User: The target is a response regulator from Reichenbachiella sp.

Target sequence: MNQIDHVLLVDDDVPTNFIHEVILKKTNRFKQIGSVLSATEALDYLQVSRPNLIFLDINMPALSGWDFIDQFRSLPLEQKENIVIIMLSTSMDPKDRQRAQICSEIQEFVSKPISVEKVEDILVSHF

Starting minibinder: DEDEDLDVDELEEEYREALENTDNPDDQEYLKAAWKIFREYYEEMRREAGYNPEEARRLYRAFKELIRRYARKR

Structure prediction before any mutation:
Amino acid sequence: MNQIDHVLLVDDDVPTNFIHEVILKKTNRFKQIGSVLSATEALDYLQVSRPNLIFLDINMPALSGWDFIDQFRSLPLEQKENIVIIMLSTSMDPKDRQRAQICSEIQEFVSKPISVEKVEDILVSHF
Amino acid sequence: DEDEDLDVDELEEEYREALENTDNPDDQEYLKAAWKIFREYYEEMRREAGYNPEEARRLYRAFKELIRRYARKR
């Protein structure tokens, strides 16, 4: 039914990226799972690849998930089109949630770690 | 390092200590969820005929590092 070709994990925490990779693999909904450790690497990734879905951590050193969003906005439309961005945090800080709600680039604000059930819900809702 | 790599009983002890030392409820819930994922995936891998030792070591190391981060935070 729903075939998602490509998901990108963006989180500076290596263990979290691996745990999420395990979860995404268990869904059997993704042909390709990429992971990067920084906002800069994520932007570089978008120069050569078109993921359909990005899981984006807020709190990263140097450039935050919010800094990524600001730079993502500046990308050519063809590099941004049809990408679902889900923002992740361990904390459900109301300020971050409210900021995500008014940001058109972000489709949901979700707590870490993501679950198989939550991934399936995201796919139904946004794909 | 890989010969010590899959002592899950030792890892569980480390996890429980980290959980006891974690005061932040959000961090507690994250650690609990991560442990559940590790255990479920580890048990699944043990039952499969195509056991992948490289992936098992990666999972073990990832979770061990996560535990150590919480131990350092206190």

Model: Every structure and outcome here comes from computer prediction, with nothing measured in an experiment.

User: What does p.Asp27His do? The binder's Asp27, in helix 2, has no lasting contact with the target.

Model: It ranks better and becomes the running best. His27 only grazes target Thr90, but binder Asp26 gains a hydrogen bond to target Ser91, so the benefit may be indirect.

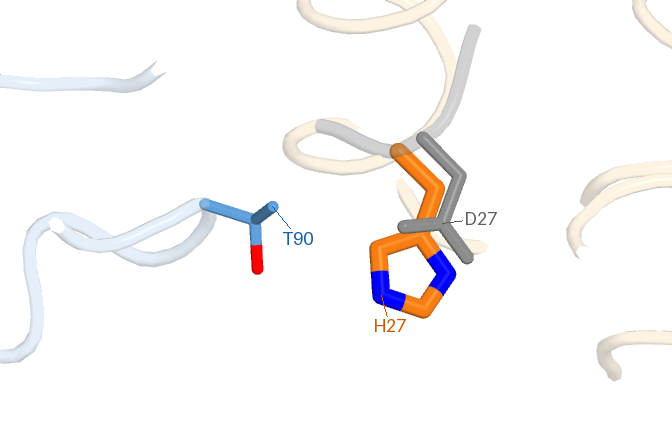
The p.Asp27His change near target Thr90, with the old side chain gray, the new one orange and target residues blue. Each close-up shows one of several predicted models, with close polar atoms joined by dashes; the text follows the consensus of the predictions, so the two can differ.

User: Next is p.Tyr41Asn, in helix 2. The tyrosine lies against target Ile23 and Lys26.

Model: The calculation favors it, and it is carried forward. Asn41 touches target Val22 and hydrogen-bonds to Lys26, while binder Ile37 and Glu55 now reach target Ile19 and Phe18, respectively. The smaller side chain may let the helices settle closer.

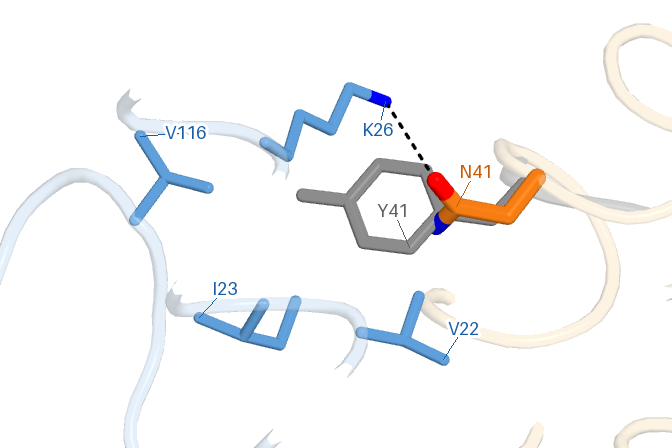
The p.Tyr41Asn change with target Val22, Ile23 and Lys26.

User: And p.Tyr51Glu, at a loop position with no steady target contact?

Model: The ranking is essentially unchanged, so the running best stays. Glu51 also sits clear of the target.

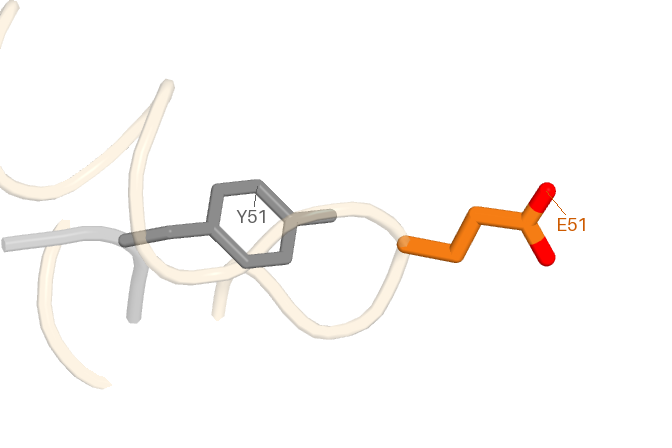
The p.Tyr51Glu change, old binder overlaid on the new pose, with no target residue close enough to draw.

User: How about p.Arg58Trp? This helix 3 arginine rests on target Phe18.

Model: That candidate ranks worse. Trp58 still meets Phe18, but binder Glu55 no longer does, suggesting that the bulky ring displaces a neighbor.

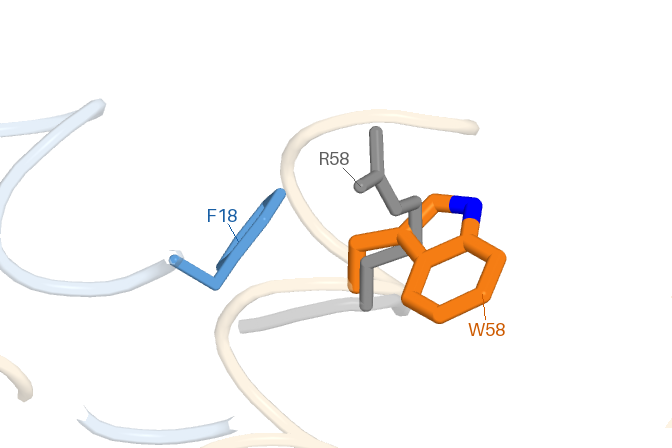
The p.Arg58Trp change beside target Phe18.

User: What about p.Tyr30Leu/p.Ala33Ile/p.Glu40Tyr/p.Asn41Leu, all in helix 2? On the target, Tyr30 hydrogen-bonds to Thr16 and contacts Thr90, Lys112 and Pro113. Ala33 touches Pro113, Glu40 brushes Lys26, and Asn41 engages Val22 and Lys26.

Model: It is strongly disfavored by the calculation. The binder cannot be placed reliably, so there are no new contacts to interpret, and no single change can be blamed.

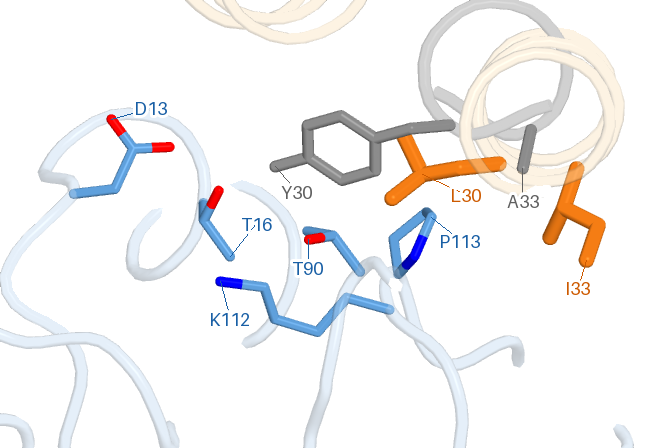
The p.Tyr30Leu/p.Ala33Ile changes with target Thr16, Thr90, Lys112 and Pro113.

User: In helix 3, consider p.Glu55Ala/p.Glu65Gln/p.Leu66Val/p.Arg69Leu. Glu55 touches target Phe18 and salt-bridges to Lys25. The others all touch target Pro15, with Leu66 also reaching Ile19 and Arg69 salt-bridging to Asp13.

Model: This ranks worse. Gln65 stays on Pro15, but the other new side chains only skim the target. Lost salt bridges and thinner packing probably share responsibility.

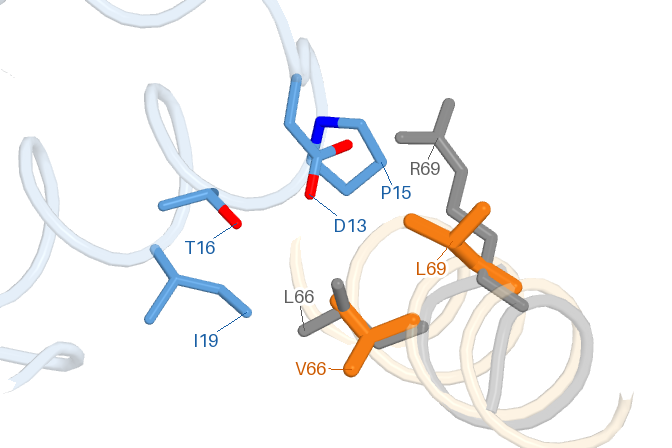
The p.Leu66Val/p.Arg69Leu changes with target Asp13, Pro15 and Ile19.

User: What happens with p.Ala34Phe? This helix 2 alanine lightly touches target Ile19 and Pro113.

Model: The calculation disfavors it. Phe34 presses against both, and binder Ala62 gains contact with Ile19. However, binder Ile37 loses Ile19, and binder Glu55 loses target Phe18 and Lys25. The ring may act as a wedge.

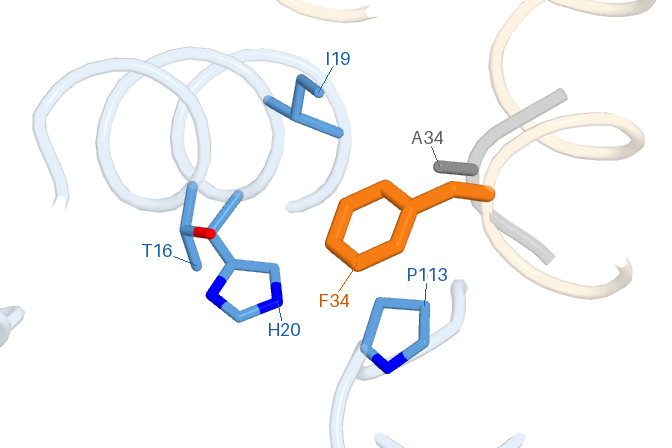
The p.Ala34Phe change with target Ile19 and Pro113.

User: And p.Ala33Val/p.Ala34Lys/p.Glu40Arg/p.Arg58Ala? Both alanines lie by target Pro113, Ala34 also by Ile19. Glu40 grazes target Lys26, and Arg58 rests on Phe18.

Model: It ranks far worse, with no dependable binding arrangement predicted. Crowding near Pro113 or repulsion from Lys26 could contribute, but the causes cannot be separated.

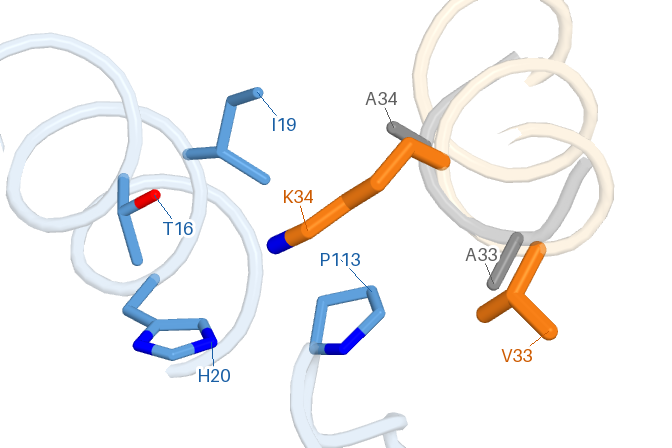
The p.Ala33Val/p.Ala34Lys changes, overlaid on the earlier pose, with target Ile19 and Pro113.

User: Next is p.Asp26Thr/p.Tyr30Asn/p.Asn41Glu/p.Glu65Phe. Asp26 hydrogen-bonds to target Ser91, Tyr30 to Thr16 and Asn41 to Lys26. Tyr30 also covers target Thr90, Lys112 and Pro113, while Asn41 touches Val22 and Glu65 touches Pro15.

Model: The candidate is disfavored. Thr26 contacts target Ser91 and Met92, Asn30 hydrogen-bonds to the Thr90 backbone, Glu41 salt-bridges to Lys26, and Phe65 sits on Pro15. Those contacts may not offset losing the ring at 30, binder Met45's contact with target Val22, and binder Glu55's hold on target Phe18 and Lys25.

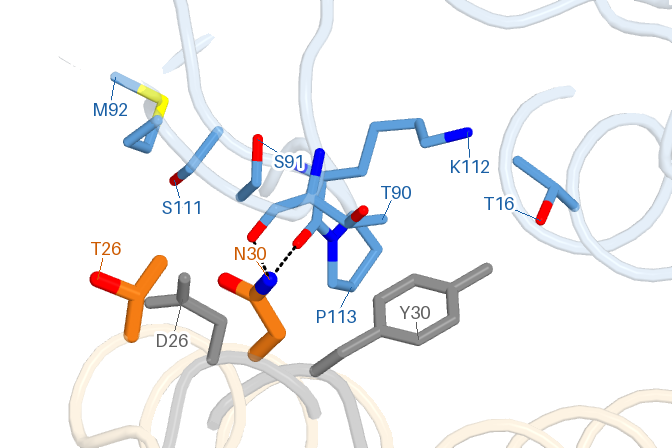
The p.Asp26Thr/p.Tyr30Asn changes with target Thr90, Ser91, Met92, Lys112 and Pro113.

User: What about p.Tyr30Phe? It removes the hydroxyl from the tyrosine that hydrogen-bonds to target Thr16 and lies on Thr90, Lys112 and Pro113.

Model: This ranks better and becomes the running best. Phe30 keeps the packing without the hydrogen bond, and binder Tyr70 now reaches target Thr90. The ring seems to be what matters, perhaps because burying a hydroxyl costs more here than its bond returns.

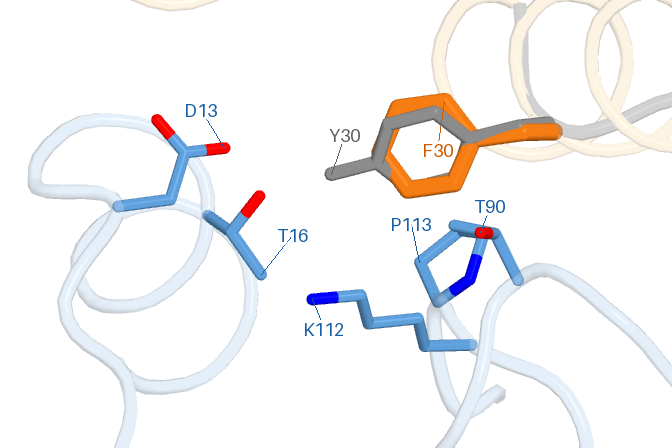
The p.Tyr30Phe change with target Thr16, Thr90, Lys112 and Pro113.

User: And p.Arg57Lys, in helix 3? The arginine has no stable target contact.

Model: It ranks about level, and is not kept. Lys57 preserves the charge and likewise stays off the target.

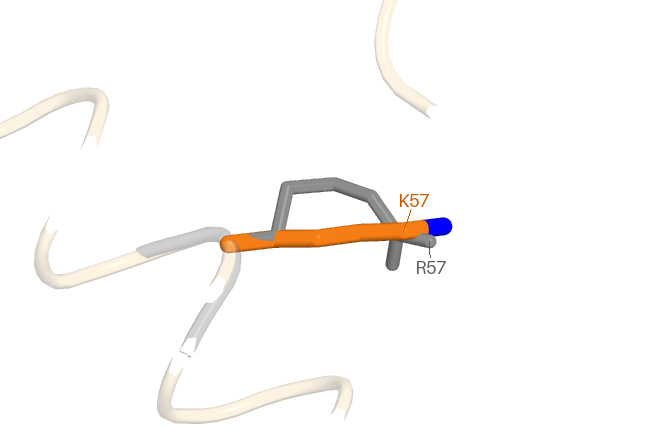
The p.Arg57Lys change, with no target residue close enough to draw.

User: Does p.Asp3Asn matter? Asp3 sits in a loop without lasting target contact.

Model: The calculation is indifferent, so Asp3 stays. Asn3 does not engage the target either.

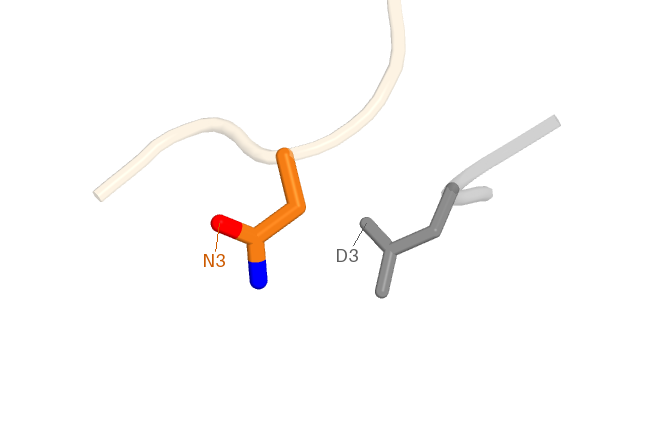
The p.Asp3Asn change, old binder overlaid on the new pose, with no target residue close enough to draw.

User: How does p.Ala33Leu fare? The alanine sits against target Pro113.

Model: It ranks worse. Leu33 touches the same proline and finds no new partner. Space is probably tight, consistent with the earlier candidates carrying Ile33 or Val33, though the contacts alone do not show why.

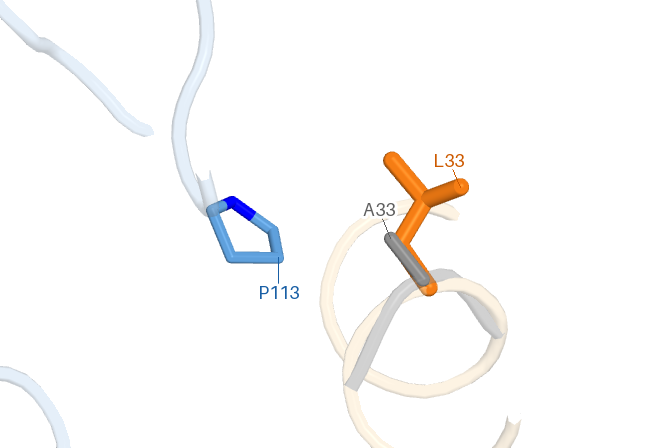
The p.Ala33Leu change beside target Pro113.

User: And p.Leu59Phe? This helix 3 leucine rests on target Phe18.

Model: The calculation strongly disfavors it. Phe59 spreads over target Phe18, Ile19 and Val22, while binder Glu55, Ile37 and Asn41 lose their respective contacts with those residues. The ring appears to crowd out its neighbors.

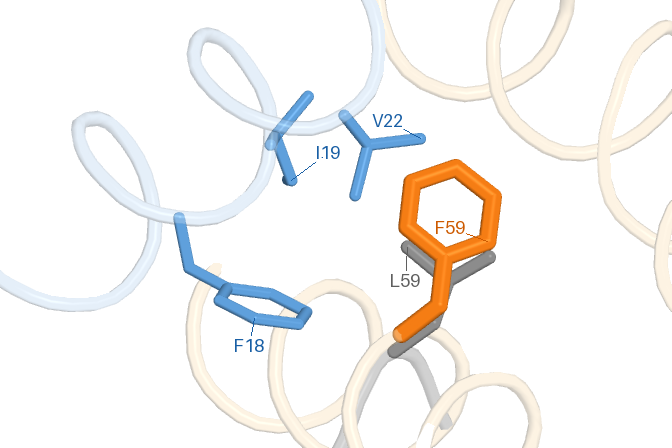
The p.Leu59Phe change with target Phe18, Ile19 and Val22.

User: Consider p.Phe30Trp/p.Lys36Ala/p.Glu65Met/p.Arg69Lys. Phe30 covers target Thr90, Lys112 and Pro113, and Lys36 has no steady contact. Glu65 touches target Pro15, and Arg69 salt-bridges to Asp13.

Model: That ranks far worse. Trp30 trades Thr90 for target Thr16, Ala36 stays clear, and Met65 and Lys69 keep the old partners. The larger ring may fit poorly, but it is not tested alone, and these modest shifts hardly explain so large a drop.

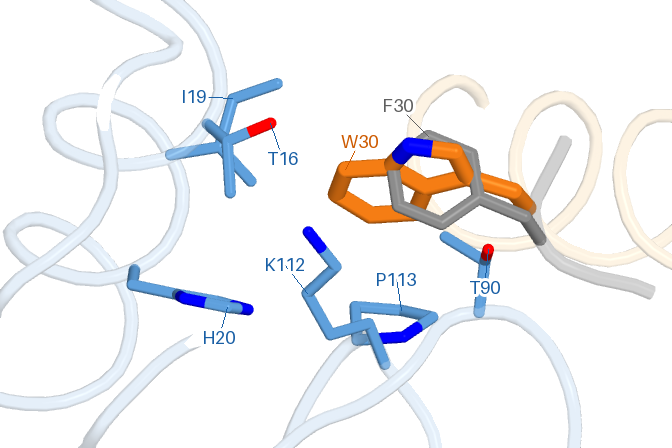
The p.Phe30Trp change with target Thr16, Thr90, Lys112 and Pro113.

User: What about p.Glu29Arg/p.Glu40Asp/p.Glu55Arg/p.Glu65Gln? Glu29, in helix 2, has no steady contact. Glu40 brushes target Lys26, Glu55 touches Phe18 and salt-bridges to Lys25, and Glu65 touches Pro15.

Model: It is favored by the calculation and carried forward. Arg29 hydrogen-bonds to the target backbone at Thr90 and Lys112. Arg55 stays on Phe18 and salt-bridges to target Glu21, despite the like charge of Lys25 nearby. Asp40 and Gln65 keep the old contacts, and binder Tyr70 gains a hydrogen bond to Thr90. The new polar links plausibly help, though no change is isolated.

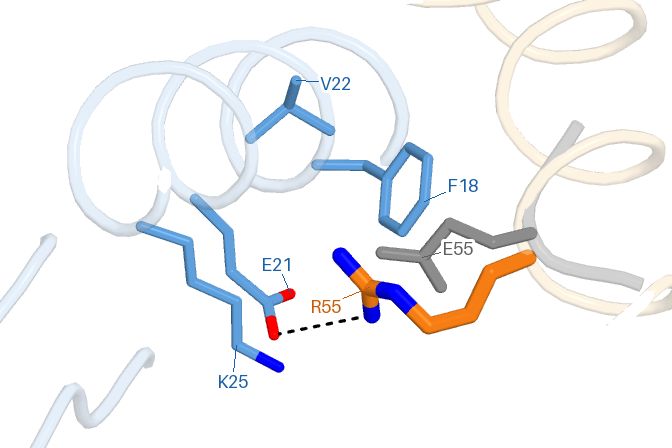
The p.Glu55Arg change with target Phe18, Glu21 and Lys25.

User: Which design is best overall, and what does this target want?

Model: The best carries p.Asp27His/p.Glu29Arg/p.Tyr30Phe/p.Glu40Asp/p.Tyr41Asn/p.Glu55Arg/p.Glu65Gln. It ranks far better than the start, with a confidently predicted interface.

Its sequence is: DEDEDLDVDELEEEYREALENTDNPDHQRFLKAAWKIFRDNYEEMRREAGYNPERARRLYRAFKQLIRRYARKR

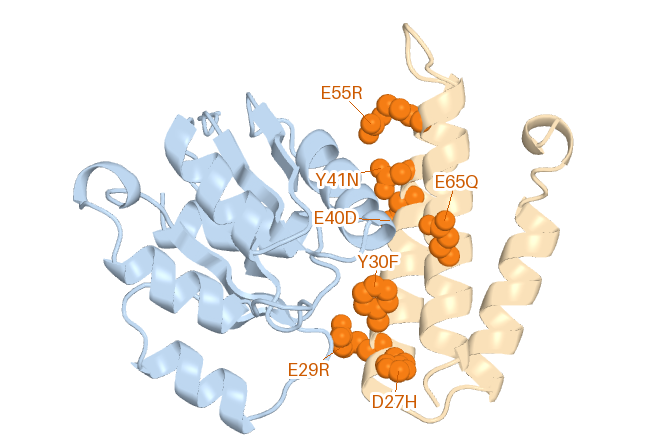
The whole final complex, target pale blue and binder pale orange, with side chains that differ from the start as orange spheres.

The predictions favor a closely fitted hydrophobic center. In binder helix 2, that means phenylalanine at 30 against target Thr90, Lys112 and Pro113, small alanines at 33 and 34, and isoleucine at 37 on target Ile19, Ile23 and Pro113. In helix 3, Leu59 and the long arm of Arg58 cover target Phe18, while Leu66 covers Pro15 and Ile19.

Around that center, they favor polar partners: binder Asn41 and Glu44 for target Lys26, binder Arg69 for target Asp13, and binder Tyr70 for target Thr90. Histidine at 27 is favored too, and arginines at 29 and 55 have support as part of a group.

Changes away from the interface, at binder positions 3, 51 and 57, make little predicted difference. The main thing to avoid is extra bulk at 33, 34, 58 and 59, where a larger side chain ranks worse even when it touches more of the target.